# Designing a minibinder for 50S ribosomal protein L17

The target is 50S ribosomal protein L17 from the Microgenomates group.

Target sequence: MRHNIYGKHLGRTKNERTSLFKSLIGSLILHGSITTTQTKAKAIKGLTDKIITQAKNKQSFSSSFLTQKKVTDKLFNEVVPSLEKRKSGFTSIVKMGPRKGDNSMMVKMKLLMEEKKAKSKKKI

Starting binder: NPQLEEEREDLIDMLYLLADMRSGQIKNYREGKVSEKELKNFLKMVEGFRKKAIKELEEVEEAMSQ

A model of the two together, with the target as the first chain:
């Protein structure tokens, strides 16, 4: 265990620094919403909008941080069709209040996908 | 200021992500998965976000030094 070397949480690795936002954007696409800190949601909002715009334009989309097949399948097969009518502003951010422990302002960030009326939904 | 410290770390994380995205798309181009035109458009986009993140980072670091 080497966390004591840094004492101040300085000097995170390249992989540590990239994996957080890859995971957040991947989860947003996979699940349609995430709960995270306000600063992180703000940081990824613009990039997320550009990723969706590229996917809507049917541009070849292959980037290192969206390499999981399930994420790219969800993006092109479900997310893009659900956002067909929107041209920009694909996400909303709603404050949920401070998290216990560190008092970070938590938000729910959601893809503004068109909600479909369930014709054969099983359960609420 | 813990909020400024978190914002600084988030901007640094964004810069690392953008560098990773750039490297990954160049690799995809070399493997024939992405056209040269698509690569150039992607790199222009990444550079735009990079410049914005650097500007915001400078502003945060200035605020922290006061």
């Amino acid at each position: 265990m080497r966390h004591n070397i840094y004492g101040k949480h300085l000097g995170r690795t390249k992989n540590e620094r990239t994996s957080l936002f890859k995971s957040l954007i991947g989860s947003l696409i996979l699940h349609g919403s995430i709960t995270t800190t306000q600063t992180k949601a703000k940081a990824i909002k613009g990039l997320t909008d550009k990723i969706i715009t590229q996917a809507k334009n049917k541009q070849s989309f292959s980037s290192s941080f969206l390499t999981q097949k399930k994420v790219t399948d969800k993006l092109f097969n479900e997310v893009v069709p659900s956002l067909e009518k929107r041209k920009s502003g694909f996400t909303s951010i709603v404050k949920m209040g401070p998290r216990k422990g560190d008092n970070s302002m938590m938000v729910k960030m959601k893809l503004l996908m068109e909600e479909k009326k369930a014709k054969s939904k099983k359960k609420i | 200021n813990p909020q400024l410290e978190e914002e600084r770390e988030d901007l640094i994380d964004m810069l690392y992500l953008l560098a990773d995205m750039r490297s990954g798309q160049i690799k995809n181009y070399r493997e024939g998965k992405v056209s040269e035109k698509e690569l150039k458009n992607f790199l222009k986009m990444v550079e735009g976000f990079r410049k914005k993140a650097i500007k915001e980072l400078e502003e945060v670091e200035e605020a922290m030094s006061q």

Nothing here was measured: all structures and outcomes come from a model's predictions.

## Leu17Asp and Phe42Ile

The starting binder is the first reference, the best design so far. Its Leu17, in helix 1, packs against target Phe21, Lys22 and Phe65, while Phe42, in helix 2, grazes target Gln54. The variant is far less likely to bind, by the model, and yields no reliable complex. A charge against aromatic rings is a plausible cause, though Ile42 may contribute.

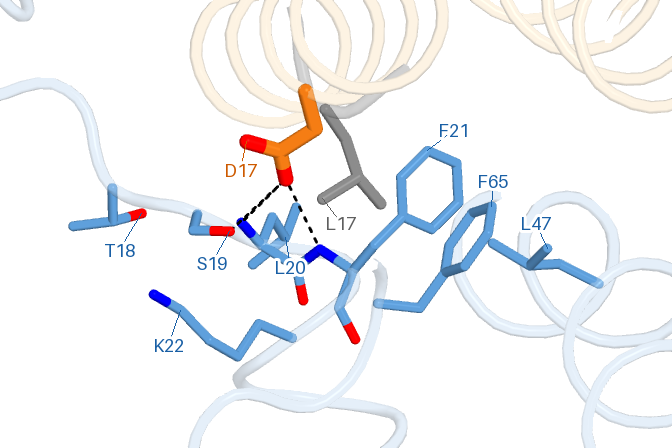
Leu17Asp near target Phe21, Lys22 and Phe65, with the old side chain gray, the new one orange and target residues blue. Here and below, any dashes link polar atoms that lie close in one sampled model; a bond that most other predictions lack is treated as absent in the text.

## Asp10Tyr and Asp20Tyr

Binder Asp10 forms a salt bridge with target Lys40, hydrogen-bonds to Thr39 and touches Phe21. Binder Asp20 pairs with target Lys22 and hydrogen-bonds to Ser64. The double mutant underperforms badly in silico, with no trustworthy placement. Tyrosine is bulky and neutral, so losing either charge pair could be responsible.

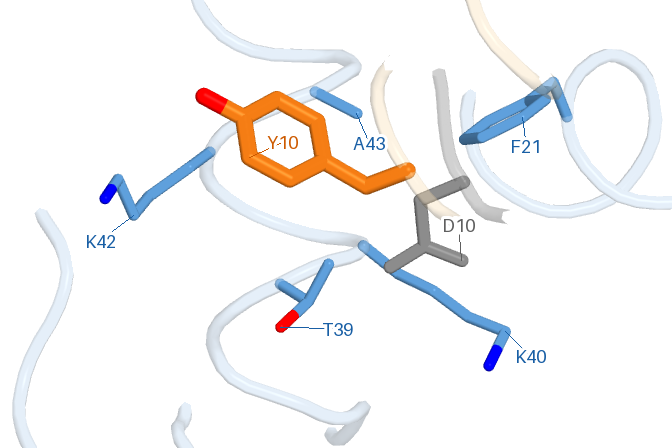
Asp10Tyr beside target Phe21, Thr39 and Lys40.

## Glu6Arg and Asp20Glu

Binder Glu6 engages target Thr37 and Lys40, and Asp20 engages target Lys22 and Ser64. By the model, binding becomes much less likely. Glu20 keeps the salt bridge and rests on target Thr18, but Arg6 finds no stable partner, and binder Asp10 loses contacts. The charge reversal beside a lysine is the stronger suspect.

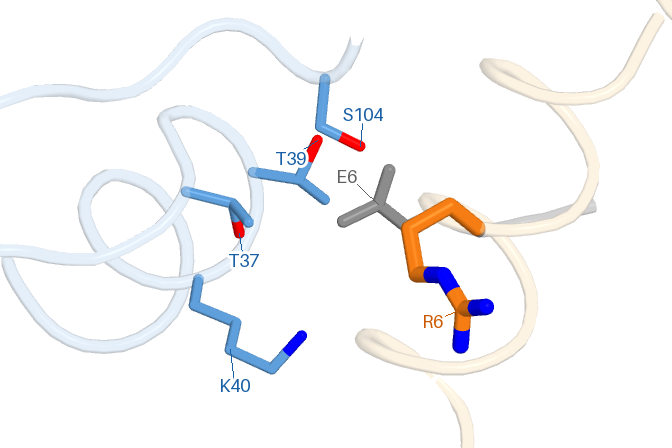
Glu6Arg with target Thr37, Thr39, Lys40 and Ser104.

## Ile12Leu and Met21Gln

Binder Ile12 lies against target Arg17, and Met21 against target Leu47 and Phe65. In silico, this variant falls far below the reference. The model cannot dock it with confidence, perhaps because a polar amide suits Met21's hydrophobic surroundings poorly, although Leu12 is not tested separately.

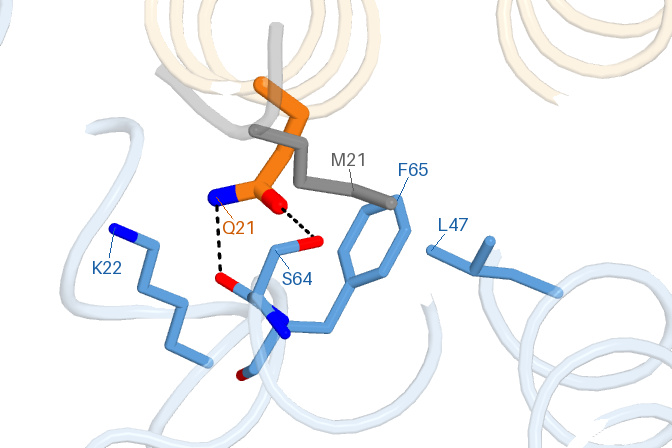
Met21Gln near target Leu47 and Phe65.

## Met21Pro and Phe49Ser

Binder Met21 contacts target Leu47 and Phe65, while Phe49, in helix 2, covers target Gly46, Leu47 and Lys50. The model rates the pair far less likely to bind and finds no convincing arrangement. Both mutations remove hydrophobic bulk, and proline may also distort helix 1.

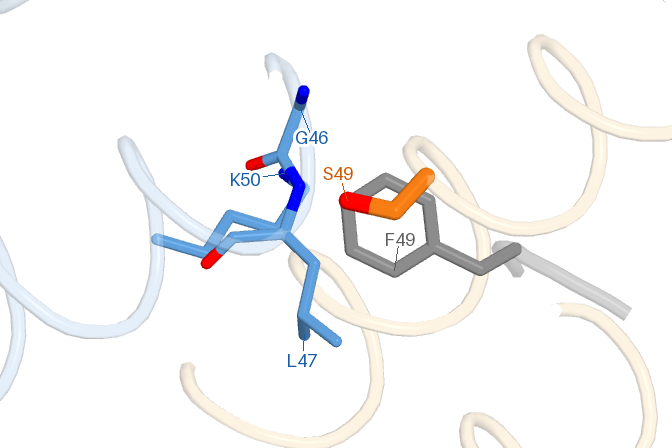
Phe49Ser opposite target Gly46, Leu47 and Lys50.

## Asp20Pro

This mutation replaces the binder's partner for target Lys22 and Ser64. Alone, it makes the design underperform severely in silico. No dependable complex emerges. Proline lacks both the charge and the backbone NH that supports a helix, and either loss could matter.

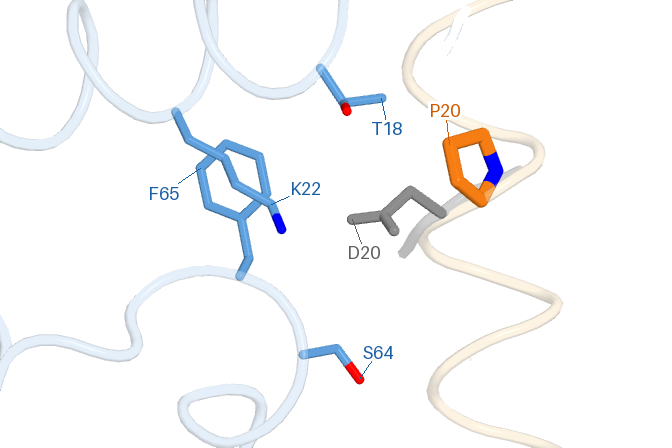
Asp20Pro near target Lys22 and Ser64.

## Met14Leu and Phe42Asn

Binder Met14 packs against target Phe21, Ala43 and Ile44, whereas Phe42 only brushes target Gln54. The variant outperforms the reference in silico and replaces it.

Leu14 retains only target Phe21. Asn42 meets target Phe61, as do binder Met21 and, through a hydrogen bond to its backbone, Gln25. Binder Asn28 bonds to target Ser63. A better fit around Phe61 may explain the gain, but neither mutation can be credited alone.

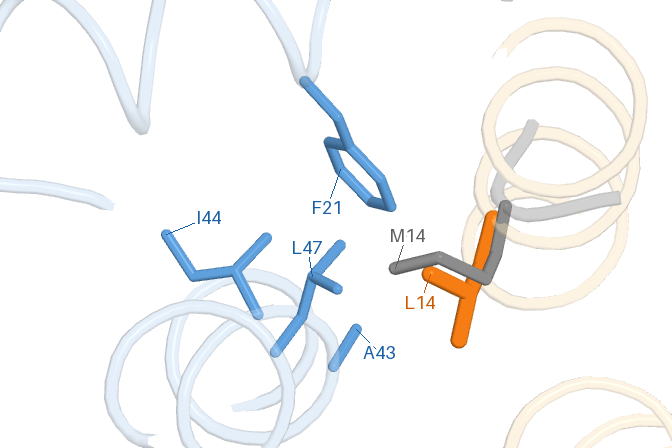
Met14Leu with target Phe21, Ala43 and Ile44.

## Glu9Thr

In the new reference, binder Glu9 forms a salt bridge with target Arg17. With threonine here, the design is much less likely to bind, by the model. Thr9 scarcely reaches target Arg12, and binder Ile12 slips off Arg17. That arginine seems to need a long, acidic partner.

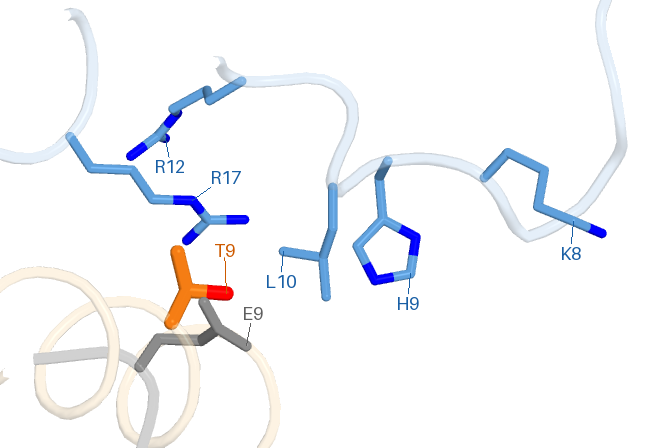
Glu9Thr near target Arg12 and Arg17.

## Glu38Arg

Binder Glu38, in helix 2, hydrogen-bonds to the backbone of target Ser60. The mutant underperforms in silico. Arg38 makes only glancing contact with target Gln59. The lost bond may matter, as may added positive charge facing a basic target.

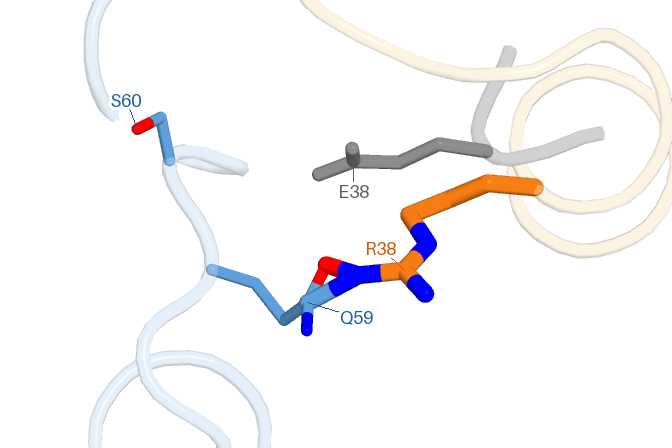
Glu38Arg beside target Gln59 and Ser60.

## Arg50Met

Binder Arg50, also in helix 2, has no lasting contact with the target. By the model, the methionine variant is more likely to bind, and it becomes the reference. Met50 has no steady partner either, though binder Asn42 gains a hydrogen bond to target Ser60. The contacts offer no direct explanation; reduced positive charge is one possibility.

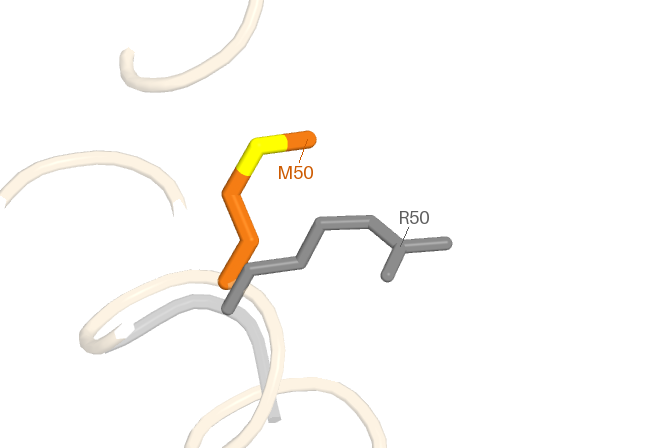
Arg50Met, with no target residue close enough to be drawn.

## Gln25Ala and Phe49His

Binder Gln25 hydrogen-bonds to target Ser64 and the Phe61 backbone, while Phe49 covers target Gly46, Leu47 and Lys50. Together the mutations underperform by a wide margin in silico. Ala25 hardly touches target Ser62, and His49 loses target Leu47. A more polar ring may suit this patch poorly, but the two effects are not separated.

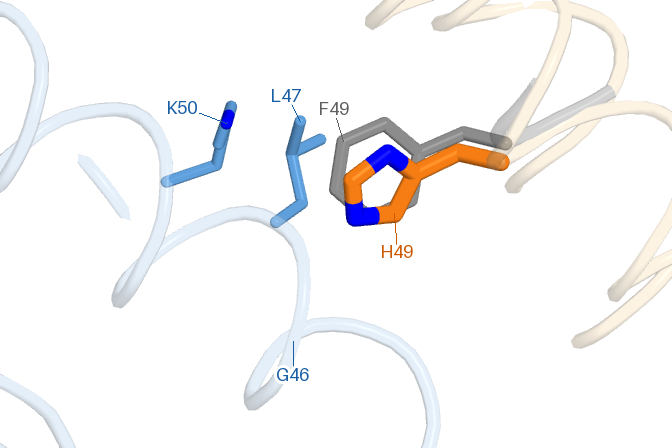
Phe49His facing target Gly46, Leu47 and Lys50.

## Asn28Gln

Binder Asn28 hydrogen-bonds to target Ser63. Lengthening it by one carbon leaves the design less likely to bind, by the model. Gln28 merely skims Ser63, and binder Gln25 gains packing on target Phe61 but loses it on Ser64. The longer amide may fit poorly beside Gln25.

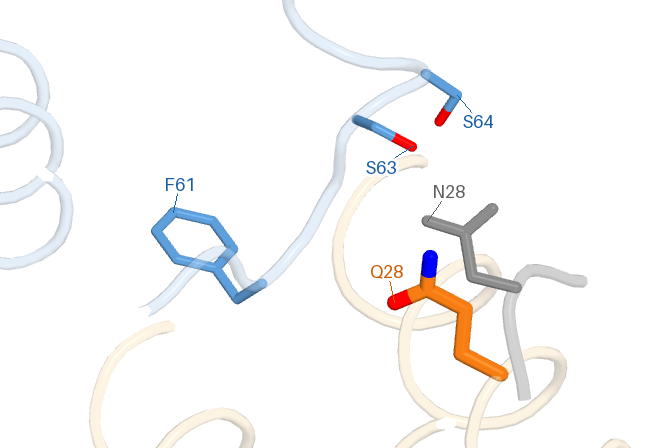
Asn28Gln near target Phe61, Ser63 and Ser64.

## Gln25Ala and Asn28Gln

Binder Gln25 and Asn28 supply hydrogen bonds to target Phe61, Ser63 and Ser64. This combination outperforms the reference in silico and is carried forward.

Ala25 packs against target Phe61, while Gln28 lightly touches Phe61 and Ser64. Binder Asp13, Leu17 and Met21 gain packing on target Leu20, Phe65 and Ser62, respectively, although hydrogen bonds to target Ser60 disappear. Since Asn28Gln alone underperforms, Ala25 helps in this context, perhaps by letting helix 1 settle closer. Mutations need not add up independently.

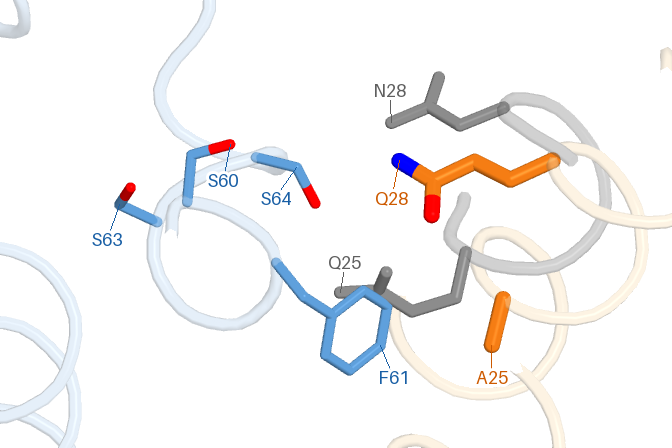
Gln25Ala and Asn28Gln with target Ser60, Phe61, Ser63 and Ser64.

## Glu6Asp and Leu17Glu

Binder Glu6 now bonds to target Thr37, Thr39 and Ser104 and pairs with Lys40. Binder Leu17 sits on target Phe21, Lys22 and Phe65. The model finds this variant far less likely to bind.

The binder shifts position. Asp6 only grazes target Arg12, and Glu17 bonds to the target backbone from Ser19 to Lys22. Those new bonds apparently cannot offset the loss of reach at position 6, of hydrophobicity at 17, or both.

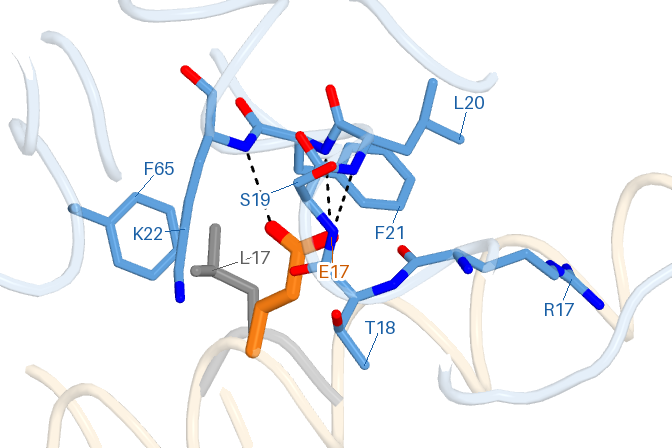
Leu17Glu among target Thr18, Ser19, Phe21, Lys22 and Phe65.

## Asp10Trp and Asn42Phe

Binder Asp10 bonds to target Thr39 and Lys40 and touches Phe21; Asn42 rests on target Phe61. In silico, the variant underperforms heavily. Both rings find packing, with Trp10 adding target Ala43 and Phe42 adding target Gln54. However, position 10 loses its polar bonds, and binder Glu6 leaves target Thr37 and Ser104. Extra packing seems a poor substitute for that network, though Phe42 may share the blame.

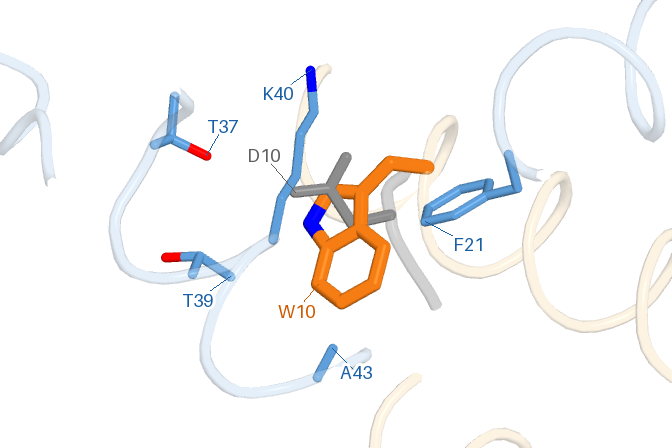
Asp10Trp against target Phe21, Thr39, Lys40 and Ala43.

## Ala25Lys and Asn42Phe

Binder Ala25 and Asn42 both pack against target Phe61. Enlarging them makes binding much less likely, by the model. Lys25 bonds to the backbone of target Ser60 and Phe61, and Phe42 stays on Phe61, but binder Asp10, Asp13 and Met21 lose packing. Crowding may displace helix 1, with either mutation at fault.

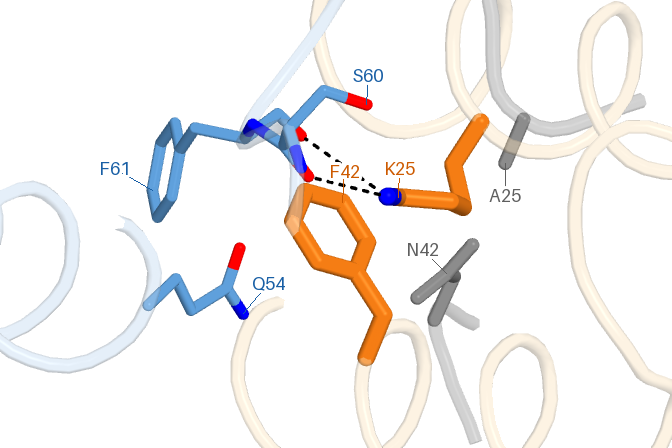
Asn42Phe and Ala25Lys near target Gln54, Ser60 and Phe61.

## What this target wants from a binder

The best design carries Met14Leu, Gln25Ala, Asn28Gln, Phe42Asn and Arg50Met. It far outperforms the start in silico, with a confidently predicted interface.

Final binder: NPQLEEEREDLIDLLYLLADMRSGAIKQYREGKVSEKELKNNLKMVEGFMKKAIKELEEVEEAMSQ

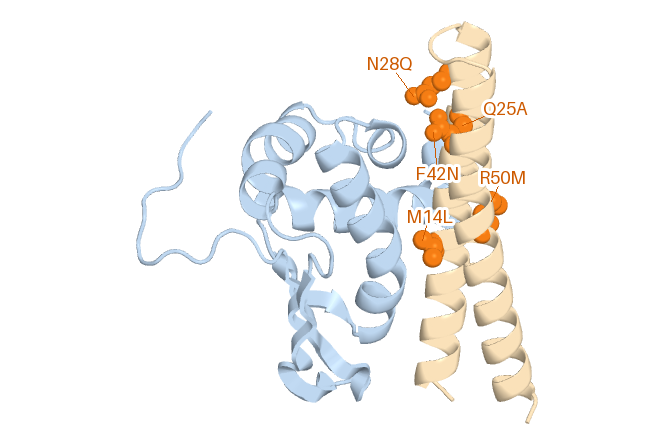
The final complex, with the target pale blue, the binder pale orange and side chains that differ from the start as orange spheres.

The predictions favor an acidic stripe along helix 1. Binder Glu6 and Asp10 meet target Lys40 and Thr39, Glu9 and Asp13 meet target Arg17, and Asp20 meets target Lys22. Binder Glu7 also pairs with target Lys42, though it was never varied.

They also favor hydrophobic side chains at binder positions 14, 17, 21 and 49, covering target Phe21, Leu47 and Phe65. Around target Phe61, the preferred combination is a small Ala25, paired with Gln28, and a compact Asn42, supported by binder Met45 and Val46. Methionine is favored over arginine at binder position 50.

The predictions argue against neutralizing or reversing the binder's interface acids, putting polar groups on its hydrophobic face, placing proline in helix 1 and crowding target Phe61. Much of this evidence comes from paired mutations, so the overall pattern is firmer than the verdict on any one position.